# Nanobody edits against an Acidianus dehydrogenase

A lone phenylalanine sits among the helices and loops that form this binding site on a dehydrogenase from Acidianus. All structures and binding effects described here were computed, and none were measured.

Target sequence, possibly one domain of the protein: MISVETELRYYIYDFFGDLFIYNYDENDYNLLLDKMEKLSQVKEFRELVNINDIQEIFKKIERKDYLIEFSTLFLSGNSNLIPIESKRLYSLQGEKVAIFKKNDIIRFYRSRKLALAMSFFQPEADHIASIMAFMSYLVSEENKKRRSGLDPFSIITDERNFFTSHVYNWIPEWAKEVIADKRSFIYKLVCQRLLNFLQVEKDYLGV

Starting nanobody: EVQLVESGGGLVQAGGSLRLSCVASGITVKDRYLAWYRQPPGNERDWVATIHKLLVSYADSVKGRFTVSRDNAKNTLYLQMNSLEPEDTATYYCWDDLTGIWGQGTLVTVSS

This is the structural model for those sequences.
């Protein structure tokens, strides 16, 4: 029997991943809103993520407001907040470290026989949305092992190593910068909740 | 309730192509860990491909020839199969990881 905590982690990573994908077309935007509505009905998700506050912002805005904020913060060529690990590491630690970390993340994906899907919006392998998708994949694989009565140890080891190396190494500081940016309205709250989740996850993983 | 319906199978000559569809109801394809499996005649089901959000994975036997994709507006998962070989003859199923529900399958026959 899968614990509620393990199932919850899957949905949290999945949800944050969807928030950092550019949901440009109206159908994808509406699917994001539908997911928020469904998740808002789950008590534990409400309490940990406080999704009701995020949902209330989306109820007050139009789709164009979402598109403008997202593109301003995360897509503009002049933005310092583009959520790609190697871009941040290049400016902070230099090209060699940035290339090493990008290659390392690709090795993680390859070790699980994963590659990026073909899509209209194609984030980099080390974009926050790709990183969250990989964590949710690992958590889903852990859930599958537990449902089958199998030992999830190697999956949990990958969760810990990938979280330490590619999630917690840069995303908390990046999120603080998003929160401090005057142009952030939606993503100020989103990143506040993301920081809370990452601290809980760090403690859960024991890293 | 969750329902997966495959279509697009048929008879094709070796070297040909087919695109399979899996129309979902009761779930949202965009949000799901979904997979394609196949069952060759007289054999067990073999994993073919997985899609989860932005990530895909393929069995070695189909890598480079098969492509998984989806259309969120139609709530449909696709399997594009190119350069088909007689060994690809099987009933193809889509599968939802979270519920464990299978579709009814669609038969693909590849003649030499």
């Amino acid at each position: 029997m899968i614990s509620v905590e393990t199932e919850l982690r899957y949905y949290i990573y999945d949800f944050f991943g969807d928030l950092f994908i550019y949901n440009y077309d109206e159908n994808d935007y509406n699917l994001l809103l539908d997911k928020m509505e469904k998740l808002s009905q789950v008590k534990e998700f409400r309490e940990l993520v406080n999704i009701n506050d995020i949902q209330e912002i989306f109820k007050k805005i139009e789709r164009k407001d979402y598109l403008i904020e997202f593109s301003t913060l995360f897509l503009s060529g002049n933005s310092n907040l583009i959520p790609i690990e190697s871009k941040r590491l290049y400016s902070l630690q230099g090209e060699k470290v940035a290339i090493f970390k990008k290659n390392d993340i690709i090795r993680f994906y390859r070790s699980r026989k994963l590659a990026l899907a073909m899509s209209f919006f194609q984030p980099e392998a080390d974009h926050i949305a790709s990183i969250m998708a990989f964590m949710s994949y690992l958590v889903s694989e852990e859930n599958k092992k537990r449902r089958s009565g199998l030992d999830p140890f190697s999956i949990i080891t990958d969760e810990r190593n990938f979280f330490t190396s590619h999630v917690y190494n840069w995303i908390p500081e990046w999120a603080k910068e998003v929160i401090a940016d005057k142009r952030s309205f939606i993503y100020k709250l989103v990143c506040q909740r993301l920081l809370n989740f990452l601290q809980v996850e760090k403690d859960y993983l024991g890293v | 309730e969750v329902q997966l319906v495959e279509s697009g199978g048929g008879l094709v000559q070796a070297g040909g192509s087919l695109r399979l569809s899996c129309v979902a109801s009761g779930i949202t394809v965009k949000d799901r860990y979904l997979a394609w499996y196949r069952q060759p005649p007289g054999n067990e089901r073999d994993w073919v491909a997985t899609i989860h959000k932005l990530l895909v994975s393929y069995a070695d036997s189909v890598k480079g020839r098969f492509t998984v994709s989806r259309d969120n507006a139609k709530n449909t998962l696709y399997l594009q199969m190119n350069s088909l070989e007689p060994e690809d003859t099987a009933t193809y199923y889509c599968w939802d990881d979270l519920t464990g529900i299978w579709g009814q399958g669609t038969l693909v026959t590849v003649s030499s």

Numbering is sequential along each chain and follows no antibody scheme. Each variant was compared with the parent sequence, the best design up to that point.

## L54M

Binder Leu54, in CDR2, rested against target Ile21, Pro123 and Ala129, with a backbone hydrogen bond to Ala117. With methionine there, the modelled interaction got much stronger, and the edit was kept. Met54 preserved the backbone bond and traded Ile21 for target Leu116, Ser130 and Ala133. Its longer, flexible side chain probably fitted this pocket more fully.

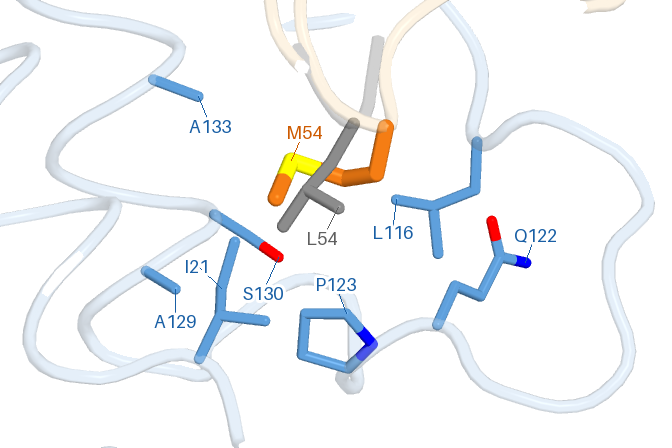
L54M near target Pro123, Ala129 and Ala133, with the old side chain gray, the new one orange and target residues blue. Only one of the repeated predictions is pictured each time, with dashes for its possible hydrogen bonds; the discussion ignores those that don't recur across predictions.

## K30R + D31N + G100E

In CDR1, Lys30 hydrogen-bonded to target Asn23 and touched Asp28 and Leu31, while binder Asp31 lay near target Asp18. Gly100 in CDR3 had no stable partner. The variant came out ahead in the prediction and became the parent sequence.

Arg30 held the lysine's contacts and formed a salt bridge with target Asp28, Asn31 hydrogen-bonded to target Asp18, and Glu100 paired with target Arg147. Better charge matching likely helped, though no edit was tested alone.

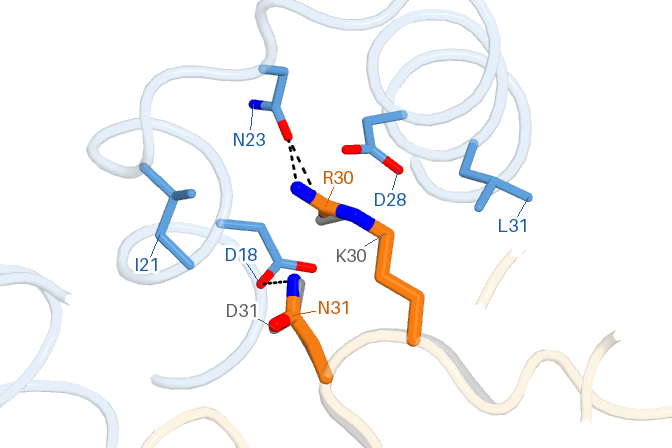
K30R and D31N beside target Asp18, Asn23 and Asp28.

## R30N + L55P + S57Y

Binder Arg30 bridged to target Asp28. In CDR2, Leu55 nestled among target Tyr109, Leu114, Ala133 and Phe134, and Ser57 hydrogen-bonded to the backbone of target Lys113. Predicted binding was sharply reduced. The variant could not be placed reliably, so its contacts were unknown, but proline may have distorted CDR2 where it paired with the target loop.

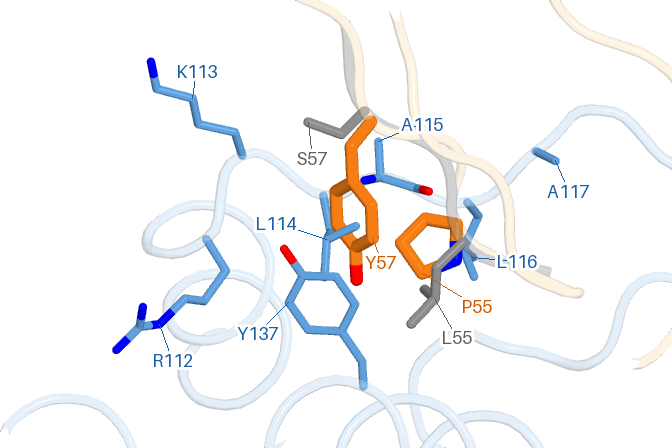
L55P and S57Y laid onto the parent's pose, near target Lys113, Leu114 and Ala115.

## K53F + L98I

Lys53 in CDR2 formed salt bridges with target Asp14 and Asp18, and Leu98 in CDR3 leaned on target Tyr10 and Tyr11. This pair of edits came out far behind in the prediction. Phe53 lay toward target Ile21, Pro123, Ala129 and Ala133, and binder Met54 lost touch with both alanines. Ile98 kept the tyrosines. Lost salt bridges and competition for the methionine's pocket were plausible causes, although L98I may have contributed.

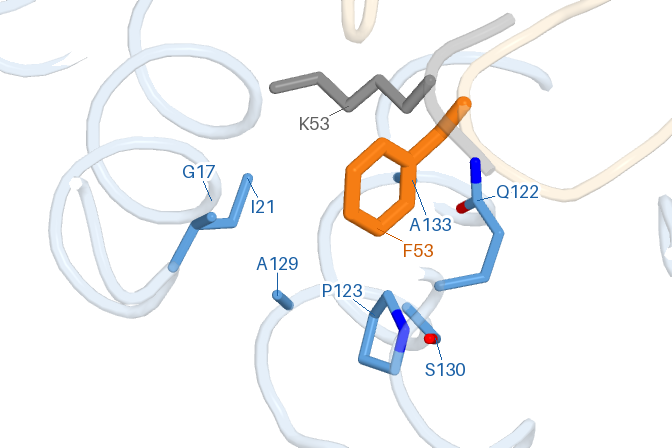
K53F with target Ile21, Pro123, Ala129 and Ala133.

## R30Y + L55K + S57M

These edits replaced Arg30 beside target Asp28, Leu55 beside target Phe134 and Ser57 beside target Lys113. The modelled interaction got much weaker, and no trustworthy arrangement of the complex emerged. Burying a charged lysine in the leucine's nonpolar pocket could have been costly, but its effect was not isolated.

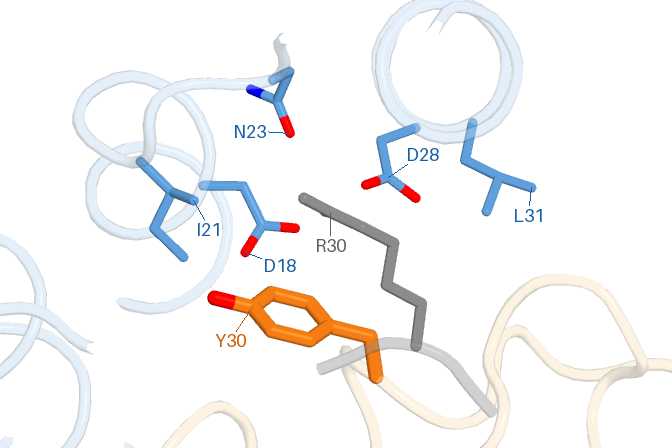
R30Y superimposed on the parent's pose, near target Asn23, Asp28 and Leu31.

## L55F + V56P

Binder Leu55 occupied the pocket at target Phe134, while Val56 shared a backbone hydrogen bond with target Ala115. Changing both greatly reduced predicted binding and left the nanobody's placement uncertain. Proline lacks the amide hydrogen used in backbone pairing, and phenylalanine may have been too bulky; either could account for the loss.

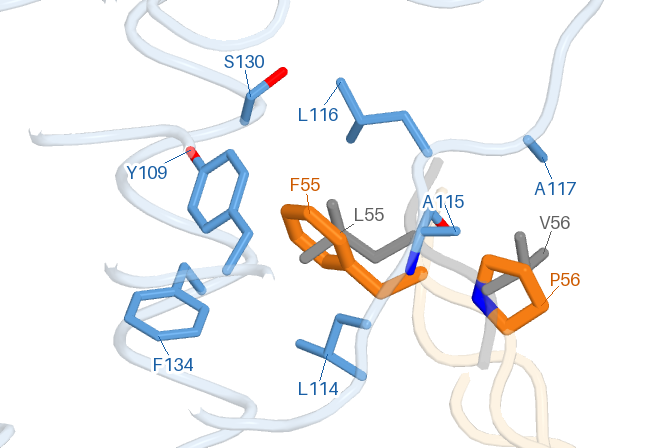
L55F and V56P beside target Tyr109, Ala115 and Phe134.

## Y33L + D97F

Tyr33 in CDR1 touched target Tyr137 and Ser140 and hydrogen-bonded to Glu141 and Lys144. Asp97 in CDR3 bonded to target Ser140 and Lys144 but sat near the negative Glu141. Predicted binding improved, and both edits were carried forward.

Leu33 only grazed the target. Phe97 spread across target Tyr10, Ser140, Asn143, Lys144 and Arg147, with a backbone hydrogen bond to the arginine. Binder Asp60 gained a salt bridge to target Lys113, and binder Trp95 reached target Lys144. Broader packing and less repulsion apparently outweighed the lost polar bonds.

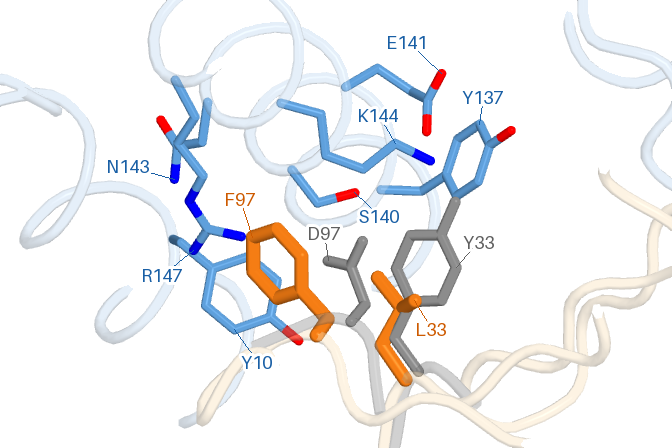
Y33L and D97F near target Tyr10, Ser140, Lys144 and Arg147.

## K53R

Binder Lys53 lay against target Asp14 and Ala133, pairing its charge with Asp14 and Asp18. Arginine came out behind in the prediction. It retained the salt bridges, but its packing shifted from target Asp14 to Gly17, and binder Thr28 lost target Leu31. This suggested that shape mattered here as well as charge.

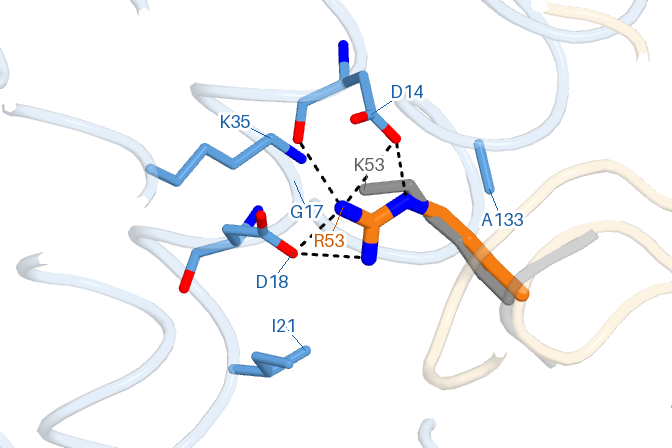
K53R among target Asp14, Gly17 and Asp18.

## M54L + L55Y

Met54 contacted target Pro123, Ala129, Ser130 and Ala133, next to binder Leu55 at target Phe134. The modelled interaction became far weaker, with no dependable pose to inspect. The variant undid the favorable methionine edit, and tyrosine may also have overfilled the neighboring pocket.

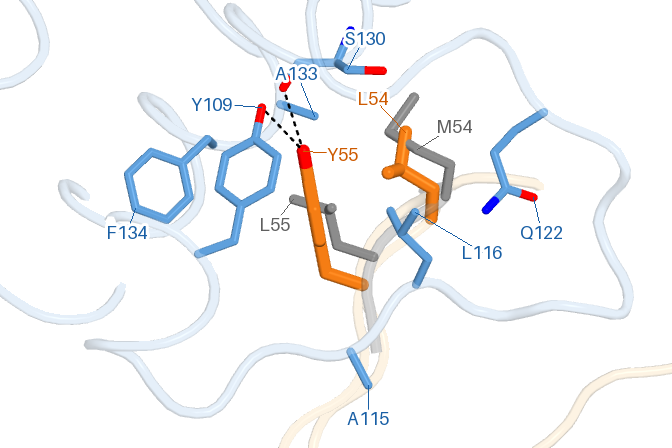
M54L and L55Y near target Tyr109, Ala133 and Phe134.

## R30K + M54P + F97L

Arg30 bonded to target Asn23 and Asp28, Met54 reached target Ala129 and Ala133, and Phe97 covered the target helix from Ser140 to Arg147. The prediction put this variant far behind the parent sequence. Lys30 lost the Asn23 bond, Pro54 kept its backbone bond but missed both alanines, and Leu97 touched only Ser140. The smaller side chains probably left too much surface uncovered.

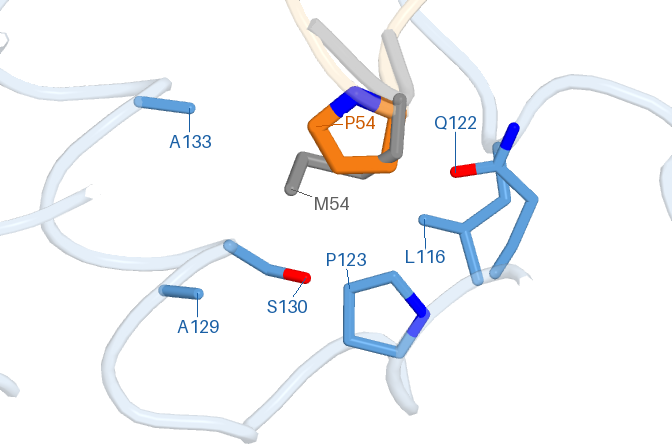
M54P beside target Leu116, Pro123 and Ser130.

## Y58K + L98I

Tyr58 in CDR2 brushed target Lys113, and binder Leu98 met target Tyr10 and Tyr11. Predicted binding was reduced by a wide margin. The new residues kept the same partners, so the contacts did not explain the result.

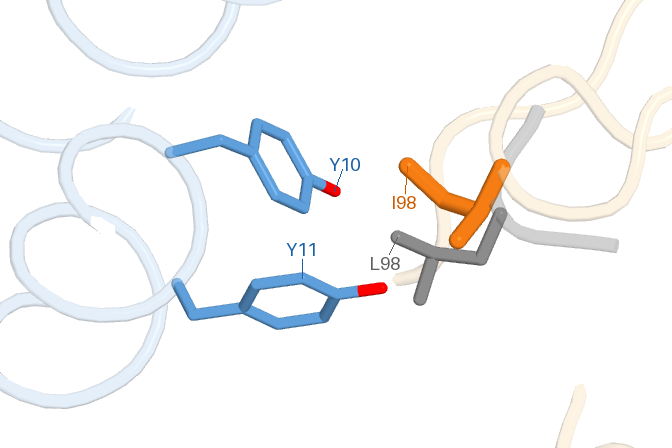
L98I with target Tyr10 and Tyr11.

## T50S + W95F + L98I

Thr50 in CDR2 skimmed target Tyr137, Trp95 in CDR3 rested on target Lys144, and Leu98 lay against target Tyr10 and Tyr11. Here the modelled interaction got weaker. Ser50 and Phe95 made no lasting contact, Ile98 kept its partners, and binder Phe97 lost target Tyr10 and Ser140. Looser CDR3 packing may have outweighed gains elsewhere, including a hydrogen bond from binder Tyr37 to target Lys144.

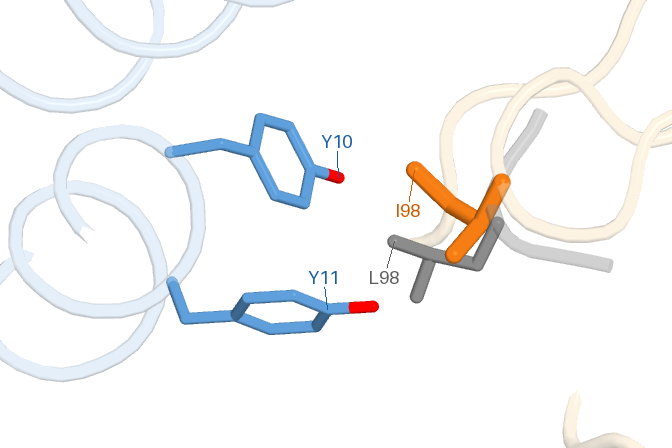
L98I in this variant, beside target Tyr10 and Tyr11.

## R30K + M54L

Arg30, bonded to target Asn23 and Asp28, and Met54, against target Ala129 and Ala133, reverted to their starting residues. The variant came out far behind in the prediction. Lys30 kept the salt bridge but lost Asn23, and Leu54 reached neither alanine. Given the effect of L54M alone, losing methionine was the likelier main cause.

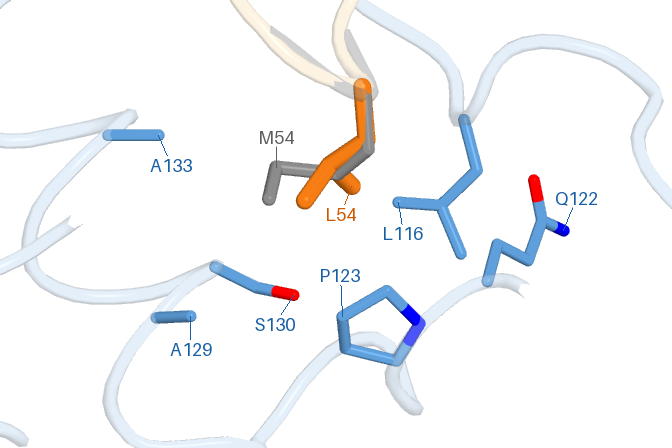
M54L near target Pro123, Ala129 and Ala133.

## Y58A

Binder Tyr58 made only glancing contact with target Lys113. With alanine, predicted binding was essentially unchanged, and the parent sequence was retained. Ala58 remained at the margin, while binder Ser57 exchanged its hydrogen bond to Lys113 for a packing contact. The ring seemed dispensable, so its removal alone probably did not explain Y58K + L98I.

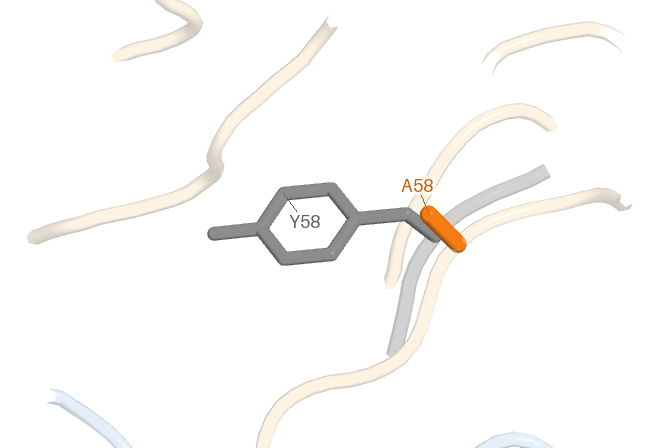
Y58A, with no target residue close enough to draw.

## L33R + M54L

Leu33 lightly touched target Tyr10 and Ser140, and Met54 filled the pocket at target Ala133. Together the edits made the modelled interaction much weaker. Arg33 engaged target Tyr137 and Ser140 and formed a salt bridge with Glu141, but Leu54 lost target Ser130 and Ala133. Binder Asp60 and Trp95 also lost their partners. The new charge pair apparently could not offset these losses.

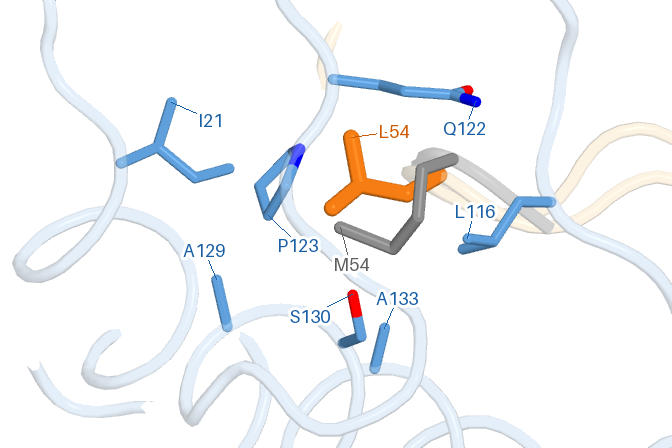
M54L with target Ile21, Pro123, Ser130 and Ala133.

## H52N + F97H + L98Y

His52 in CDR2 touched target Tyr10, Ala133 and Tyr137 and hydrogen-bonded to Ser136 and the Ala133 backbone. Binder Phe97 covered the helix around target Lys144, and Leu98 met target Tyr10 and Tyr11. Predicted binding was heavily reduced. Asn52 kept only the hydrogen bonds, His97 only Tyr10, and Tyr98 only Tyr11. Lost packing across these positions was the likely reason.

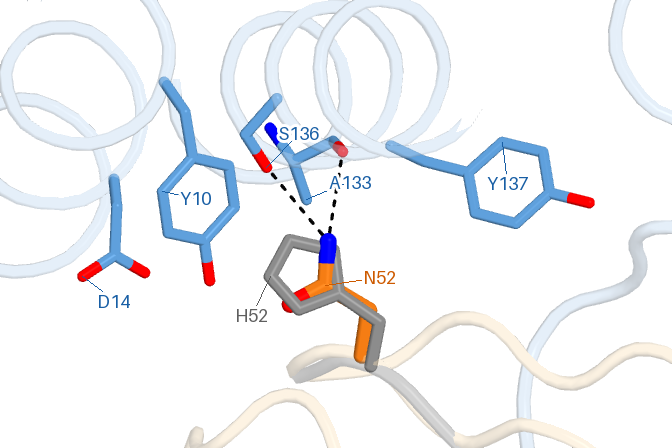
H52N among target Tyr10, Ala133, Ser136 and Tyr137.

## The final design and the target's preferences

The best design came from the Y33L + D97F variant and carried K30R + D31N + Y33L + L54M + D97F + G100E. It came out far ahead of the start in the prediction, with a confidently modelled interface.

Final sequence: EVQLVESGGGLVQAGGSLRLSCVASGITVRNRLLAWYRQPPGNERDWVATIHKMLVSYADSVKGRFTVSRDNAKNTLYLQMNSLEPEDTATYYCWDFLTEIWGQGTLVTVSS

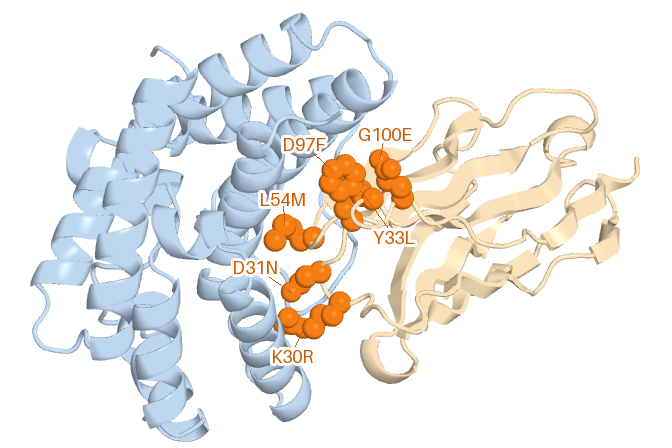
The final complex, with the target pale blue, the binder pale orange and side chains that differ from the start as orange spheres.

The predictions favored an interface centered on CDR2, with its backbone paired to target Ala115 and Ala117. The clearest side-chain preferences were methionine at binder position 54, reaching target Ala133, and lysine over arginine at 53, facing target Asp14 and Asp18.

Evidence for the rest came from combined edits. It favored leucine at 55 against target Phe134, histidine at 52 for both packing and hydrogen bonds, and phenylalanine at 97 along the helix, accompanied by leucines at 33 and 98. Around the edge, it favored complementary polar groups: Arg30, Asn31 and Glu100 facing target Asp28, Asp18 and Arg147, respectively.

Variants fared worse in the predictions when they included proline at binder positions 54 to 56, a charged or aromatic residue at 55, isoleucine at 98, or a smaller side chain at 52, 95 or 97.